# Reading an antibody interface: a Leptospira DUF86 domain

The target is a DUF86 domain-containing protein from Leptospira, possibly one domain of a longer chain: MDNKVQYLNQIIEIIDTKVTTFKQNKSRMHTTNYTAEKQVLTRTIEDAIKLAEDIKPVPFSLISDLKALIKQL

The starting design is an antibody Fv, with VH and VL each numbered sequentially from its own first residue: VH: QVQLVESGPGLVQPSQSLSITCTVSGFGLLLTFIHWVRQSPGKGLEWLGVIEANGNTAYNAAFISRLSITKDNSKSQVFFKMNSLQPNDTAVYYCDRRNYLPGDPDYWGQGTLVTVSA VL: DVLMTQSPLSLPVSLGDQASISCRSSQTLLHSDGNNYLEWYLQKPGQSPKLLIYKGSNRVYGVPDRFSGSGSGTDFTLKISRVEAEDLGVYYCFQTLHTPLTFGGGTKLEIK

The two are predicted to dock like this:
């Protein structure tokens, strides 16, 4: 069992949920809240990418998908 | 909390199309793989295909000419469509959630029985 | 397609016994990354399958340590060191290296 993998899976699920909610709600958000939330989500995703780069073998597909999510915010 | 629910027609006439909706809750579809599997009394478990986090699909070659899997991430729904059903397509159809990285439990819907009348 | 052959088809046991289930694939499941792309599932009556073992020998989080997977390449074994009532059902092996992904025919673990 790889504790890094379990931890990263939990973060991935959180990211997925928060980005999904963010996309659903962004047309209704005040501009200041939108900018702040986008910045927080971007950092969270970037941190997940750093964790993923430390996994062996490196999960390049996951990293690519996480980078694509940042562009969709 | 994590839940998948398949919703399908129950009874289908021969040569007709099957549409099943997998509705998920407790997780999102942006970073999740959804597999489709069916189970019949005589043939056991058969893998049908997968829709990946990025929306790409892979299909079992035996079904590729008549199978389409799509999704709507914002609705938390995955759509399974299979054309030209025959009686040997009678089975319980499941959607199955896989984490991007292995090691955590998988989650399956309870399945929906599809019967193709003889 | 990769043929997955399980034996036995039915395995009667008494509670507390050790059980051993075999799975053989028609092609190697050992990838160049050093991993075996073989999974084990349990399906209890009236339930969906549940993943127990991934990559040949790794227990999914929450699976009791009385379950162990072993083997490499084309020959794999699932062992249950002390069978409990909750372990009864049908066990499937599943290969994830070659498209289409394929299941074994199942092994029913049942009380003598």

Every structure here, and every gain, loss or neutral result, is a computational estimate, not a measurement.

## CDR-H1, with CDR-H2 and CDR-L2 alongside

The first variant carried two mutations: tyrosine in place of VH Leu31, in CDR-H1, and aspartate in place of VL Arg59, in CDR-L2. Leu31 packed against target Ile12, Ile15, Asp16, Leu66 and Leu69, and its backbone hydrogen-bonded to Asp16. Arg59 had no steady contact with the target. The result was a large predicted loss, so the starting design remained the running best. Neither new residue was placed with confidence, leaving no new contacts to read. Tyrosine's greater size and its polar hydroxyl may have suited this largely nonpolar site poorly, but the change of charge at VL 59 came with it, and the two cannot be separated.

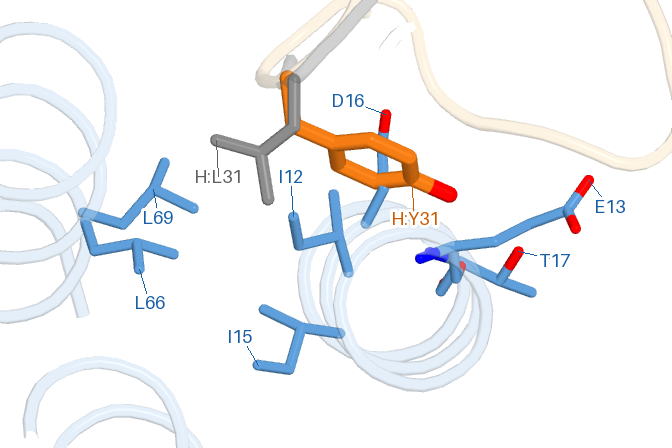
VH Leu31 (gray) and its tyrosine replacement (orange), laid onto the earlier design's pose, with target Ile12, Glu13, Ile15, Asp16, Thr17, Leu66 and Leu69 in blue. In every panel, a dashed line is a polar contact in that particular model; the text goes by what most predictions agree on, which may be fewer bonds.

The second variant paired tyrosine in place of VH Asn54, in CDR-H2, with isoleucine in place of VL Val60, in CDR-L2. Asn54 made only marginal contact with target Asp65, and Val60 had no steady contact at all. This brought a predicted loss, and the starting design stood. The position of both new side chains was uncertain, and the contacts do not explain the result.

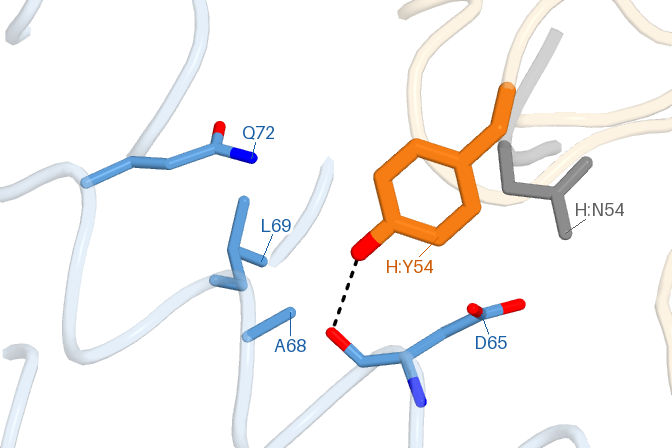
Tyrosine in place of VH Asn54, with target Asp65, Ala68, Leu69 and Gln72.

Next came glutamine in place of VH Leu31, on its own. The leucine being replaced was the one that packed among Ile12, Ile15, Leu66 and Leu69 of the target. Again there was a predicted loss, and the running best did not change. The glutamine could not be placed reliably. The likely reason is polarity: glutamine carries an amide into surroundings that are mostly hydrocarbon.

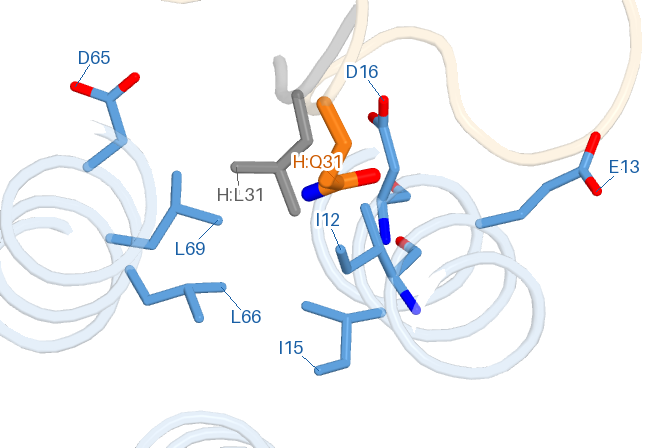
Glutamine in place of VH Leu31, laid onto the earlier design's pose, with target Ile12, Glu13, Ile15, Asp16, Asp65, Leu66 and Leu69.

## The CDR-H1 tip and the CDR-H3 loop

The fourth variant put tyrosine in place of VH Leu30, in CDR-H1, and glutamine in place of VH Gly103, in CDR-H3. Leu30 packed on target Val19, Thr20 and Leu69 and made a backbone hydrogen bond to Asp16; Gly103 had no steady contact. Here came a large predicted gain, and both mutations entered the running best. Tyr30 kept its predecessor's contacts and added packing on Lys23. Gln103 packed on Met1, Asp2 and Val5, and its side chain hydrogen-bonded to the backbone of Asp2. VL Tyr61 lost its packing on Gln6. Larger side chains at both positions probably covered more of the target, though this variant could not divide the credit.

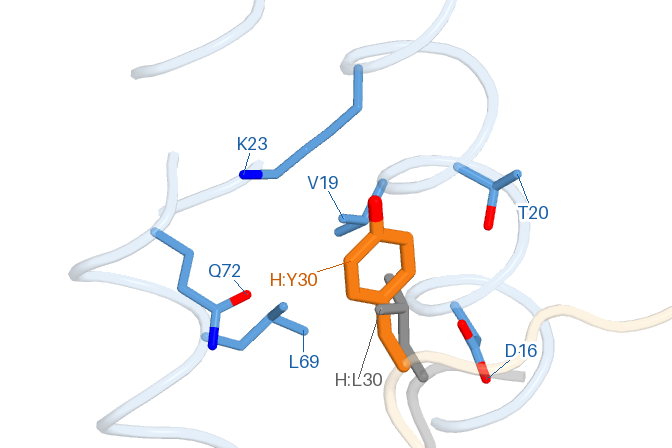
Tyrosine in place of VH Leu30, with target Asp16, Val19, Thr20, Lys23, Leu69 and Gln72.

Leucine in place of VH Tyr100, in CDR-H3, was tested alone on this new background. Tyr100 packed on target Leu62 and Asp65 and also hydrogen-bonded to Asp65. The outcome was a large predicted loss, and the tyrosine stayed. Leu100 still packed on Leu62 but had no contact with Asp65, while Gln103 no longer packed on Met1. Leucine has no polar group to offer an aspartate, which probably accounts for much of the loss.

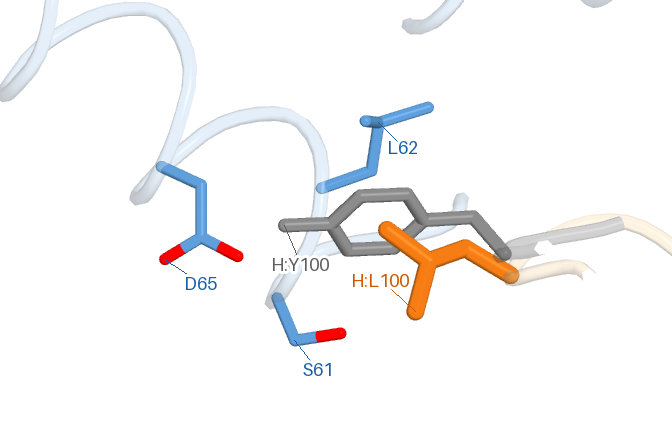
Leucine in place of VH Tyr100, with target Ser61, Leu62 and Asp65.

Two mutations were then combined: asparagine in place of VH Asp104, in CDR-H3, and leucine in place of VL Tyr61, in CDR-L2. Asp104 hydrogen-bonded to and packed on target Asn9, while Tyr61 packed on Met1. The pair gave a predicted gain and was carried forward. Yet the contacts did not grow: Asn104 packed on Asn9 without the hydrogen bond, Leu61 packed on Met1 as the tyrosine had, and VH Phe27 lost its packing on Glu13. The contact picture does not explain the gain, and neither mutation can claim it.

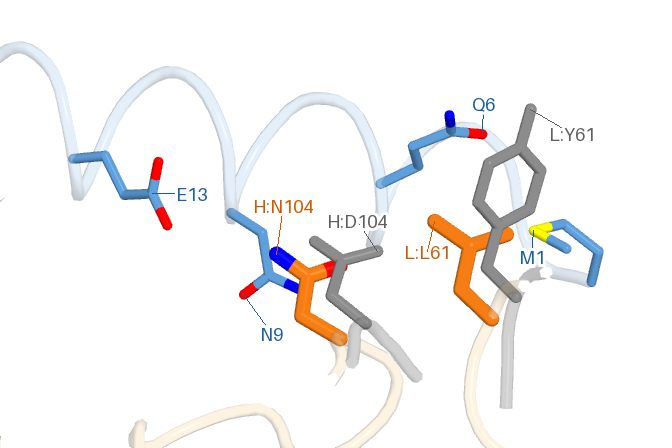
Asparagine in place of VH Asp104 and leucine in place of VL Tyr61, with target Met1, Gln6, Asn9 and Glu13.

The seventh variant tested position 30 by itself, with leucine in place of VH Tyr30. The tyrosine packed on target Val19, Thr20, Lys23 and Leu69, with its backbone bonded to Asp16. Leucine produced a predicted loss, so Tyr30 was retained. The backbone hydrogen bond survived, but packing on Thr20 and Lys23 disappeared. Several contacts also shifted elsewhere, including the loss of the hydrogen bond from VH Thr32 to Asp16. The smaller, non-aromatic side chain probably covered less of this patch.

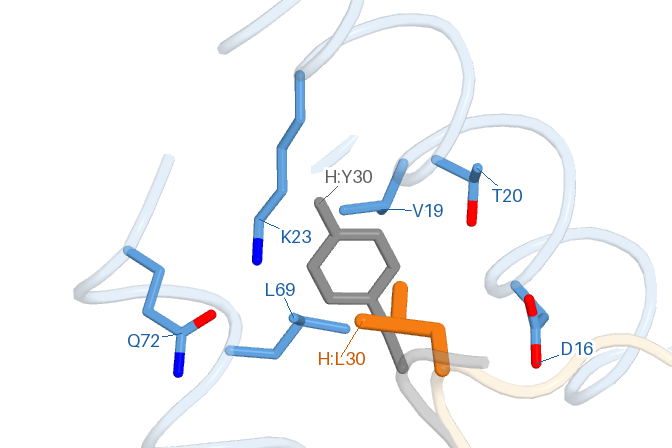
Leucine in place of VH Tyr30, with target Asp16, Val19, Thr20, Lys23, Leu69 and Gln72.

Leucine in place of VH Tyr30 was then joined by glycine in place of VH Gln103. At this stage Gln103 packed on target Met1 and Val5. Together they gave a predicted loss, and the running best held. Leu30 kept Val19, Thr20 and Leu69 but not Lys23, and Gly103 had no steady contact. Since leucine at position 30 had already been unfavorable alone, it may account for the result; what glycine added is unclear.

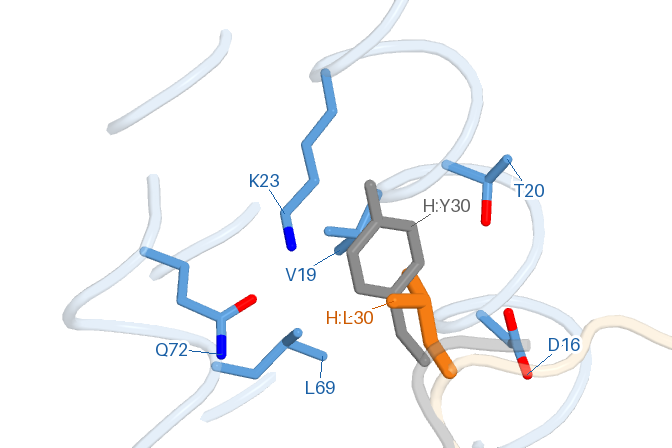
Leucine in place of VH Tyr30, in the variant that also carried glycine at VH 103, with target Asp16, Val19, Thr20, Lys23, Leu69 and Gln72.

Another pair placed histidine at VH Tyr30 and tryptophan at VH Leu101, in CDR-H3. Leu101 packed on target Val5, Leu8, Asn9 and Pro59, and its backbone hydrogen-bonded to Asn9. The prediction was a large loss, and neither mutation was kept. Neither side chain had a dependable position, so this variant alone could not show which of them was responsible.

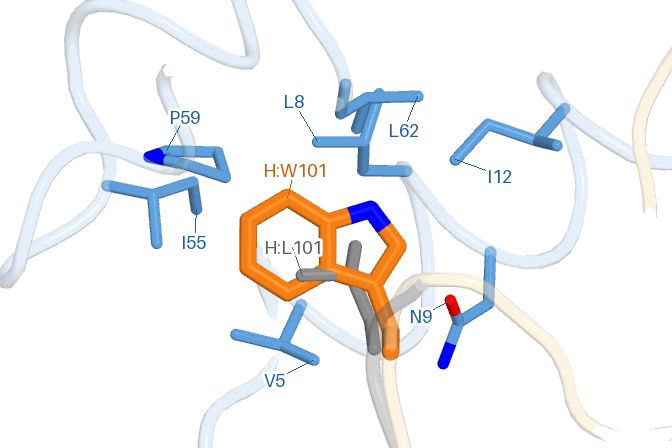
Tryptophan in place of VH Leu101, laid onto the earlier design's pose, with target Val5, Leu8, Asn9, Ile12, Ile55, Pro59 and Leu62.

## The center of CDR-H3 and its neighbors

The tenth variant carried tryptophan in place of VH Leu101 alone, with Tyr30 intact. The leucine's surroundings were the same nonpolar cluster around Val5, Leu8 and Pro59. This time there was a predicted gain, and Trp101 joined the running best. It packed on target Val5, Leu8, Asn9, Pro59 and, newly, Ile12 and Leu62, although Gln103 lost Val5 and Asn104 lost Asn9. A large aromatic side chain probably buried more nonpolar surface. The comparison also points to histidine at position 30, at least beside Trp101, as the likelier source of the previous loss.

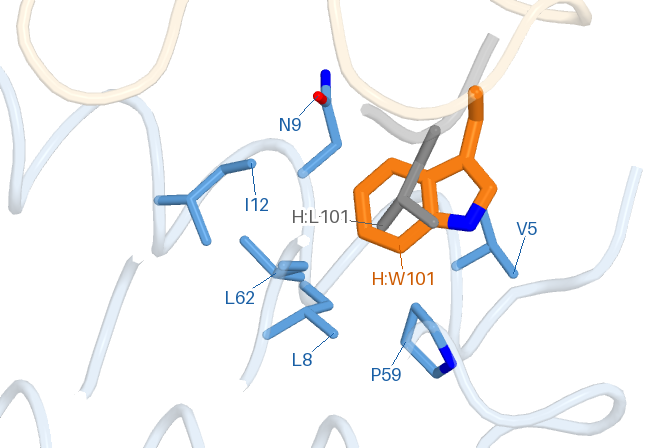
Tryptophan in place of VH Leu101, with target Val5, Leu8, Asn9, Ile12, Pro59 and Leu62.

Threonine in place of VH Leu31 was then combined with arginine in place of VH Tyr100. Leu31 still sat among target Ile12, Ile15, Leu66 and Leu69, and Tyr100 still packed on Leu62 and bonded to Asp65. A large predicted loss followed, and both original residues stayed. Thr31 gained a hydrogen bond to Asp16 but no longer packed on Ile15, Leu66 or Leu69. Arg100 formed a salt bridge with Asp65 and kept Leu62. The new polar contacts apparently did not repay the lost nonpolar packing, though the shares are unknown.

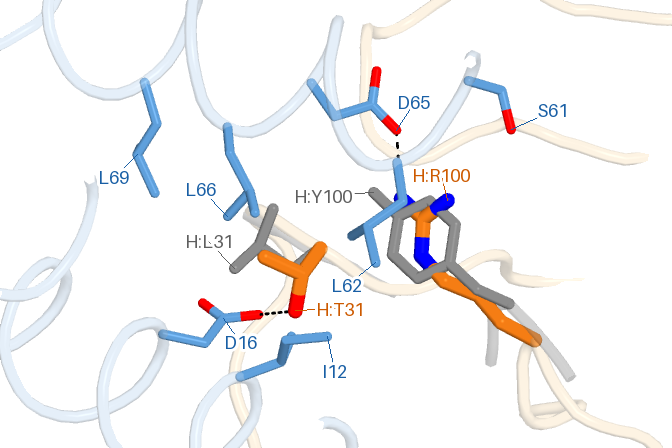
Threonine in place of VH Leu31 and arginine in place of VH Tyr100, with target Ile12, Asp16, Ser61, Leu62, Asp65, Leu66 and Leu69.

Aspartate in place of VH Asn99, in CDR-H3, was a single mutation. Asn99 hydrogen-bonded to target Asn9. The prediction was essentially level, and the running best kept its asparagine. Asp99 lost that bond and brought a negative charge close to Glu13, which would be expected to repel it. Asn104 gained a hydrogen bond to Gln6, which may have offset some of the cost.

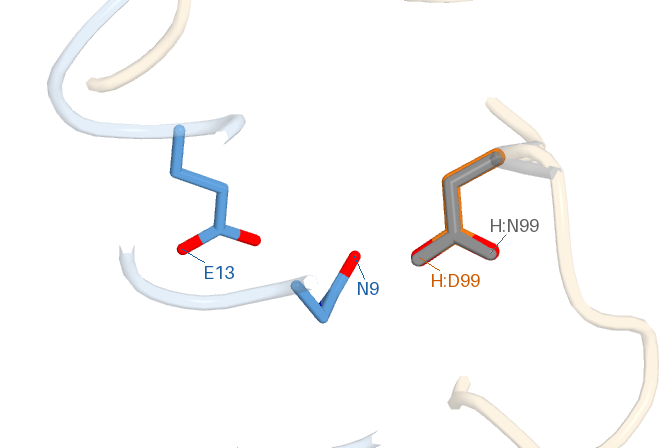
Aspartate in place of VH Asn99, with target Asn9 and Glu13.

The thirteenth variant joined isoleucine in place of VH Thr32, in CDR-H1, to tryptophan in place of VH Tyr100. Thr32 hydrogen-bonded to target Asp16; Tyr100 packed on Leu62 and Asp65 and bonded to Asp65. There was a predicted loss, and the running best was unchanged. Ile32 made only fringe contacts, without the hydrogen bond. Trp100 packed on Ile12, Ser61 and Leu62 and made a backbone bond to Asn9, but left Asp65. Both mutations gave up a polar contact with an acidic residue, a plausible shared reason.

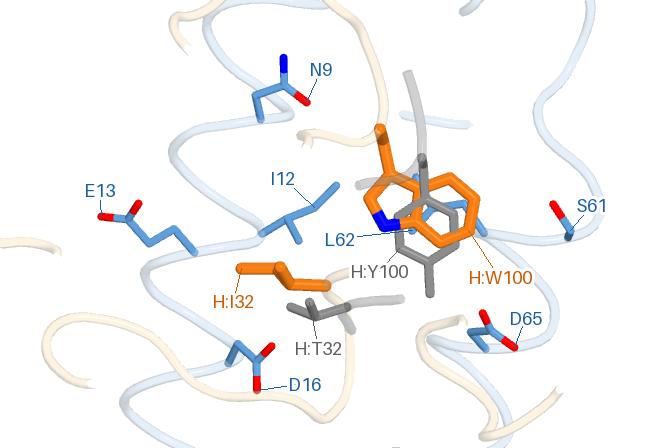
Tryptophan in place of VH Tyr100 and isoleucine in place of VH Thr32, with target Asn9, Ile12, Glu13, Asp16, Ser61, Leu62 and Asp65.

Glycine in place of VH Gln103 and tyrosine in place of VL Leu61 came together next. Both residues being replaced packed on target Met1. The prediction showed no real change, and the running best stayed. Gly103 hardly reached Met1, and Tyr61 had no steady contact. Packing on Met1 may therefore be worth little here, unless two opposing effects canceled.

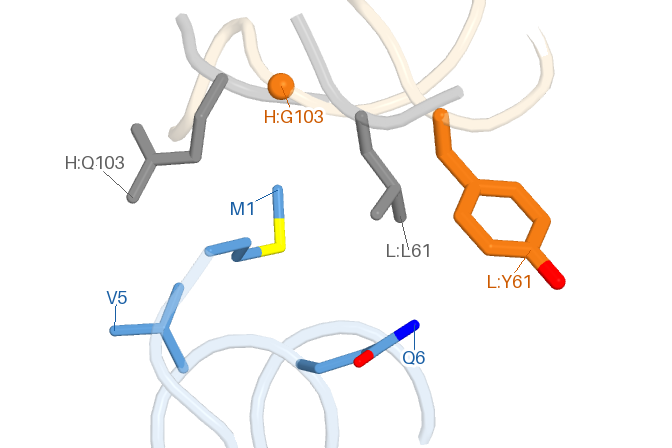
Tyrosine in place of VL Leu61 and glycine in place of VH Gln103, with target Met1, Val5 and Gln6.

Isoleucine in place of VH Gly28, in CDR-H1, was made alone. The glycine lay at the edge of contact with target Asp16, Thr17 and Thr20. It cost a large predicted loss, and Gly28 remained. The isoleucine had no trustworthy placement, but a bulky side chain where there had been none may have crowded the loop or the target.

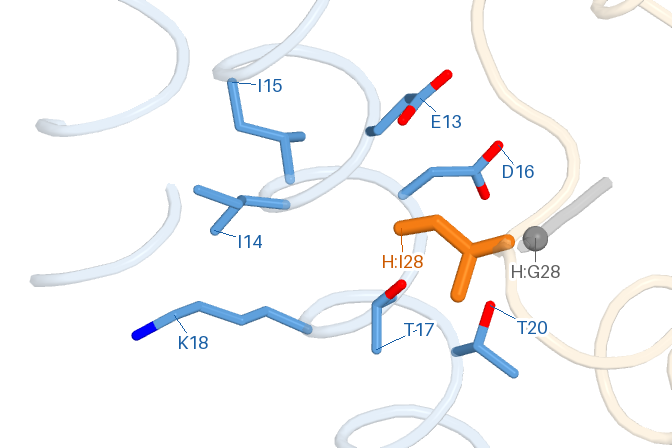
Isoleucine in place of VH Gly28, laid onto the earlier design's pose, with target Glu13, Ile14, Ile15, Asp16, Thr17, Lys18 and Thr20.

Glutamine in place of VH Asn99 kept the amide but lengthened the side chain. As before, the asparagine bonded to target Asn9. The outcome was again about even, with no replacement of the running best. Gln99 lost the bond and only grazed Asn9 and Glu13, while Trp101 lost Ile12. That bond therefore seems to contribute little.

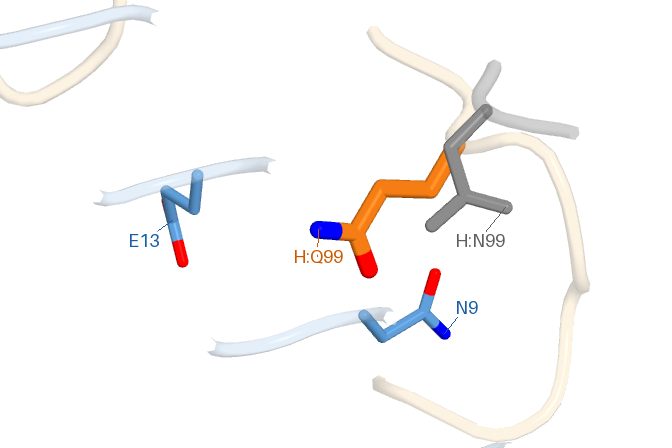
Glutamine in place of VH Asn99, with target Asn9 and Glu13.

Histidine in place of VH Leu29, in CDR-H1, was paired with methionine in place of VH Trp101. Leu29 made a backbone hydrogen bond to target Asp16, and Trp101 packed across Val5, Leu8, Asn9, Ile12, Pro59 and Leu62. The pair brought a large predicted loss and was not kept. His29 retained the backbone bond and added contacts with Thr20, whereas Met101 lost Ile12 and Leu62. Methionine's smaller, non-aromatic side chain may explain part of this, but histidine's effect was never isolated.

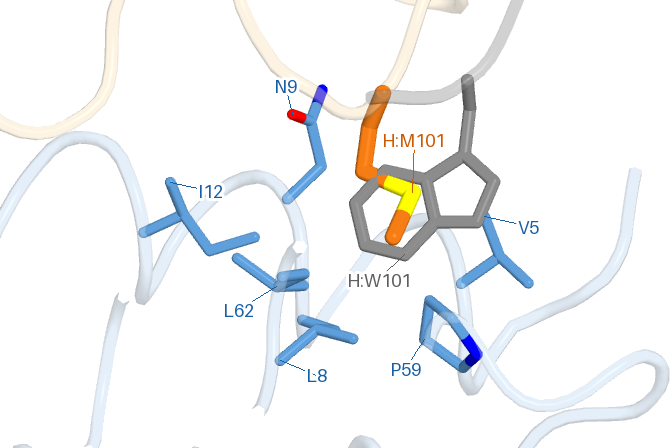
Methionine in place of VH Trp101, with target Val5, Leu8, Asn9, Ile12, Pro59 and Leu62.

The overall best was thus the variant that introduced Trp101. It differed from the start by Tyr30, Trp101, Gln103 and Asn104 in VH and Leu61 in VL, and its predicted gain over the start was large: VH: QVQLVESGPGLVQPSQSLSITCTVSGFGLYLTFIHWVRQSPGKGLEWLGVIEANGNTAYNAAFISRLSITKDNSKSQVFFKMNSLQPNDTAVYYCDRRNYWPQNPDYWGQGTLVTVSA VL: DVLMTQSPLSLPVSLGDQASISCRSSQTLLHSDGNNYLEWYLQKPGQSPKLLIYKGSNRVLGVPDRFSGSGSGTDFTLKISRVEAEDLGVYYCFQTLHTPLTFGGGTKLEIK

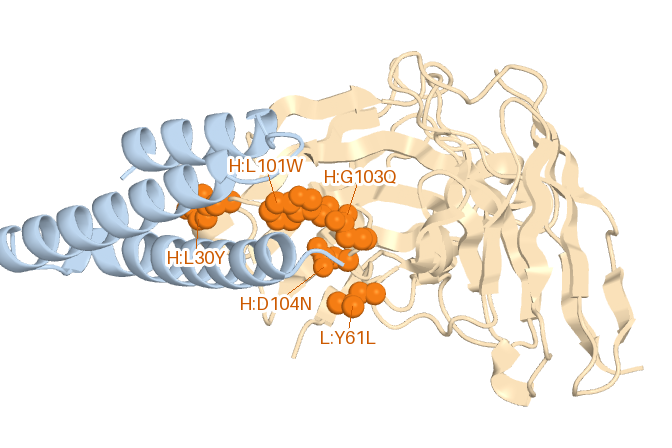
The whole final complex, with the target in pale blue, the binder in pale orange, and side chains that differ from the start as orange spheres.

## What this target wants from a binder

The predictions favor a nonpolar anchor at VH 31, where leucine sits among target Ile12, Ile15, Leu66 and Leu69. Glutamine alone was unfavorable there; tyrosine and threonine also lost, but in company. At VH 30 they favor tyrosine over leucine, and histidine looks doubtful. VH 101 suits a broad aromatic side chain: tryptophan improved on leucine across Val5, Leu8, Ile12, Pro59 and Leu62.

VH Tyr100 should both pack on Leu62 and hydrogen-bond to Asp65. Leucine alone lost heavily, while the arginine and tryptophan variants also lost, each with a second mutation. Gly28 is best left small.

Other positions look more forgiving. Asn99 tolerated aspartate and glutamine, and the contacts of Gln103 and VL Leu61 with Met1 appear dispensable together. The benefit of Asn104 remains tied to Leu61. Above all, the predictions advise against trading nonpolar packing at the center for a new polar contact, or placing bulk where the loop has none.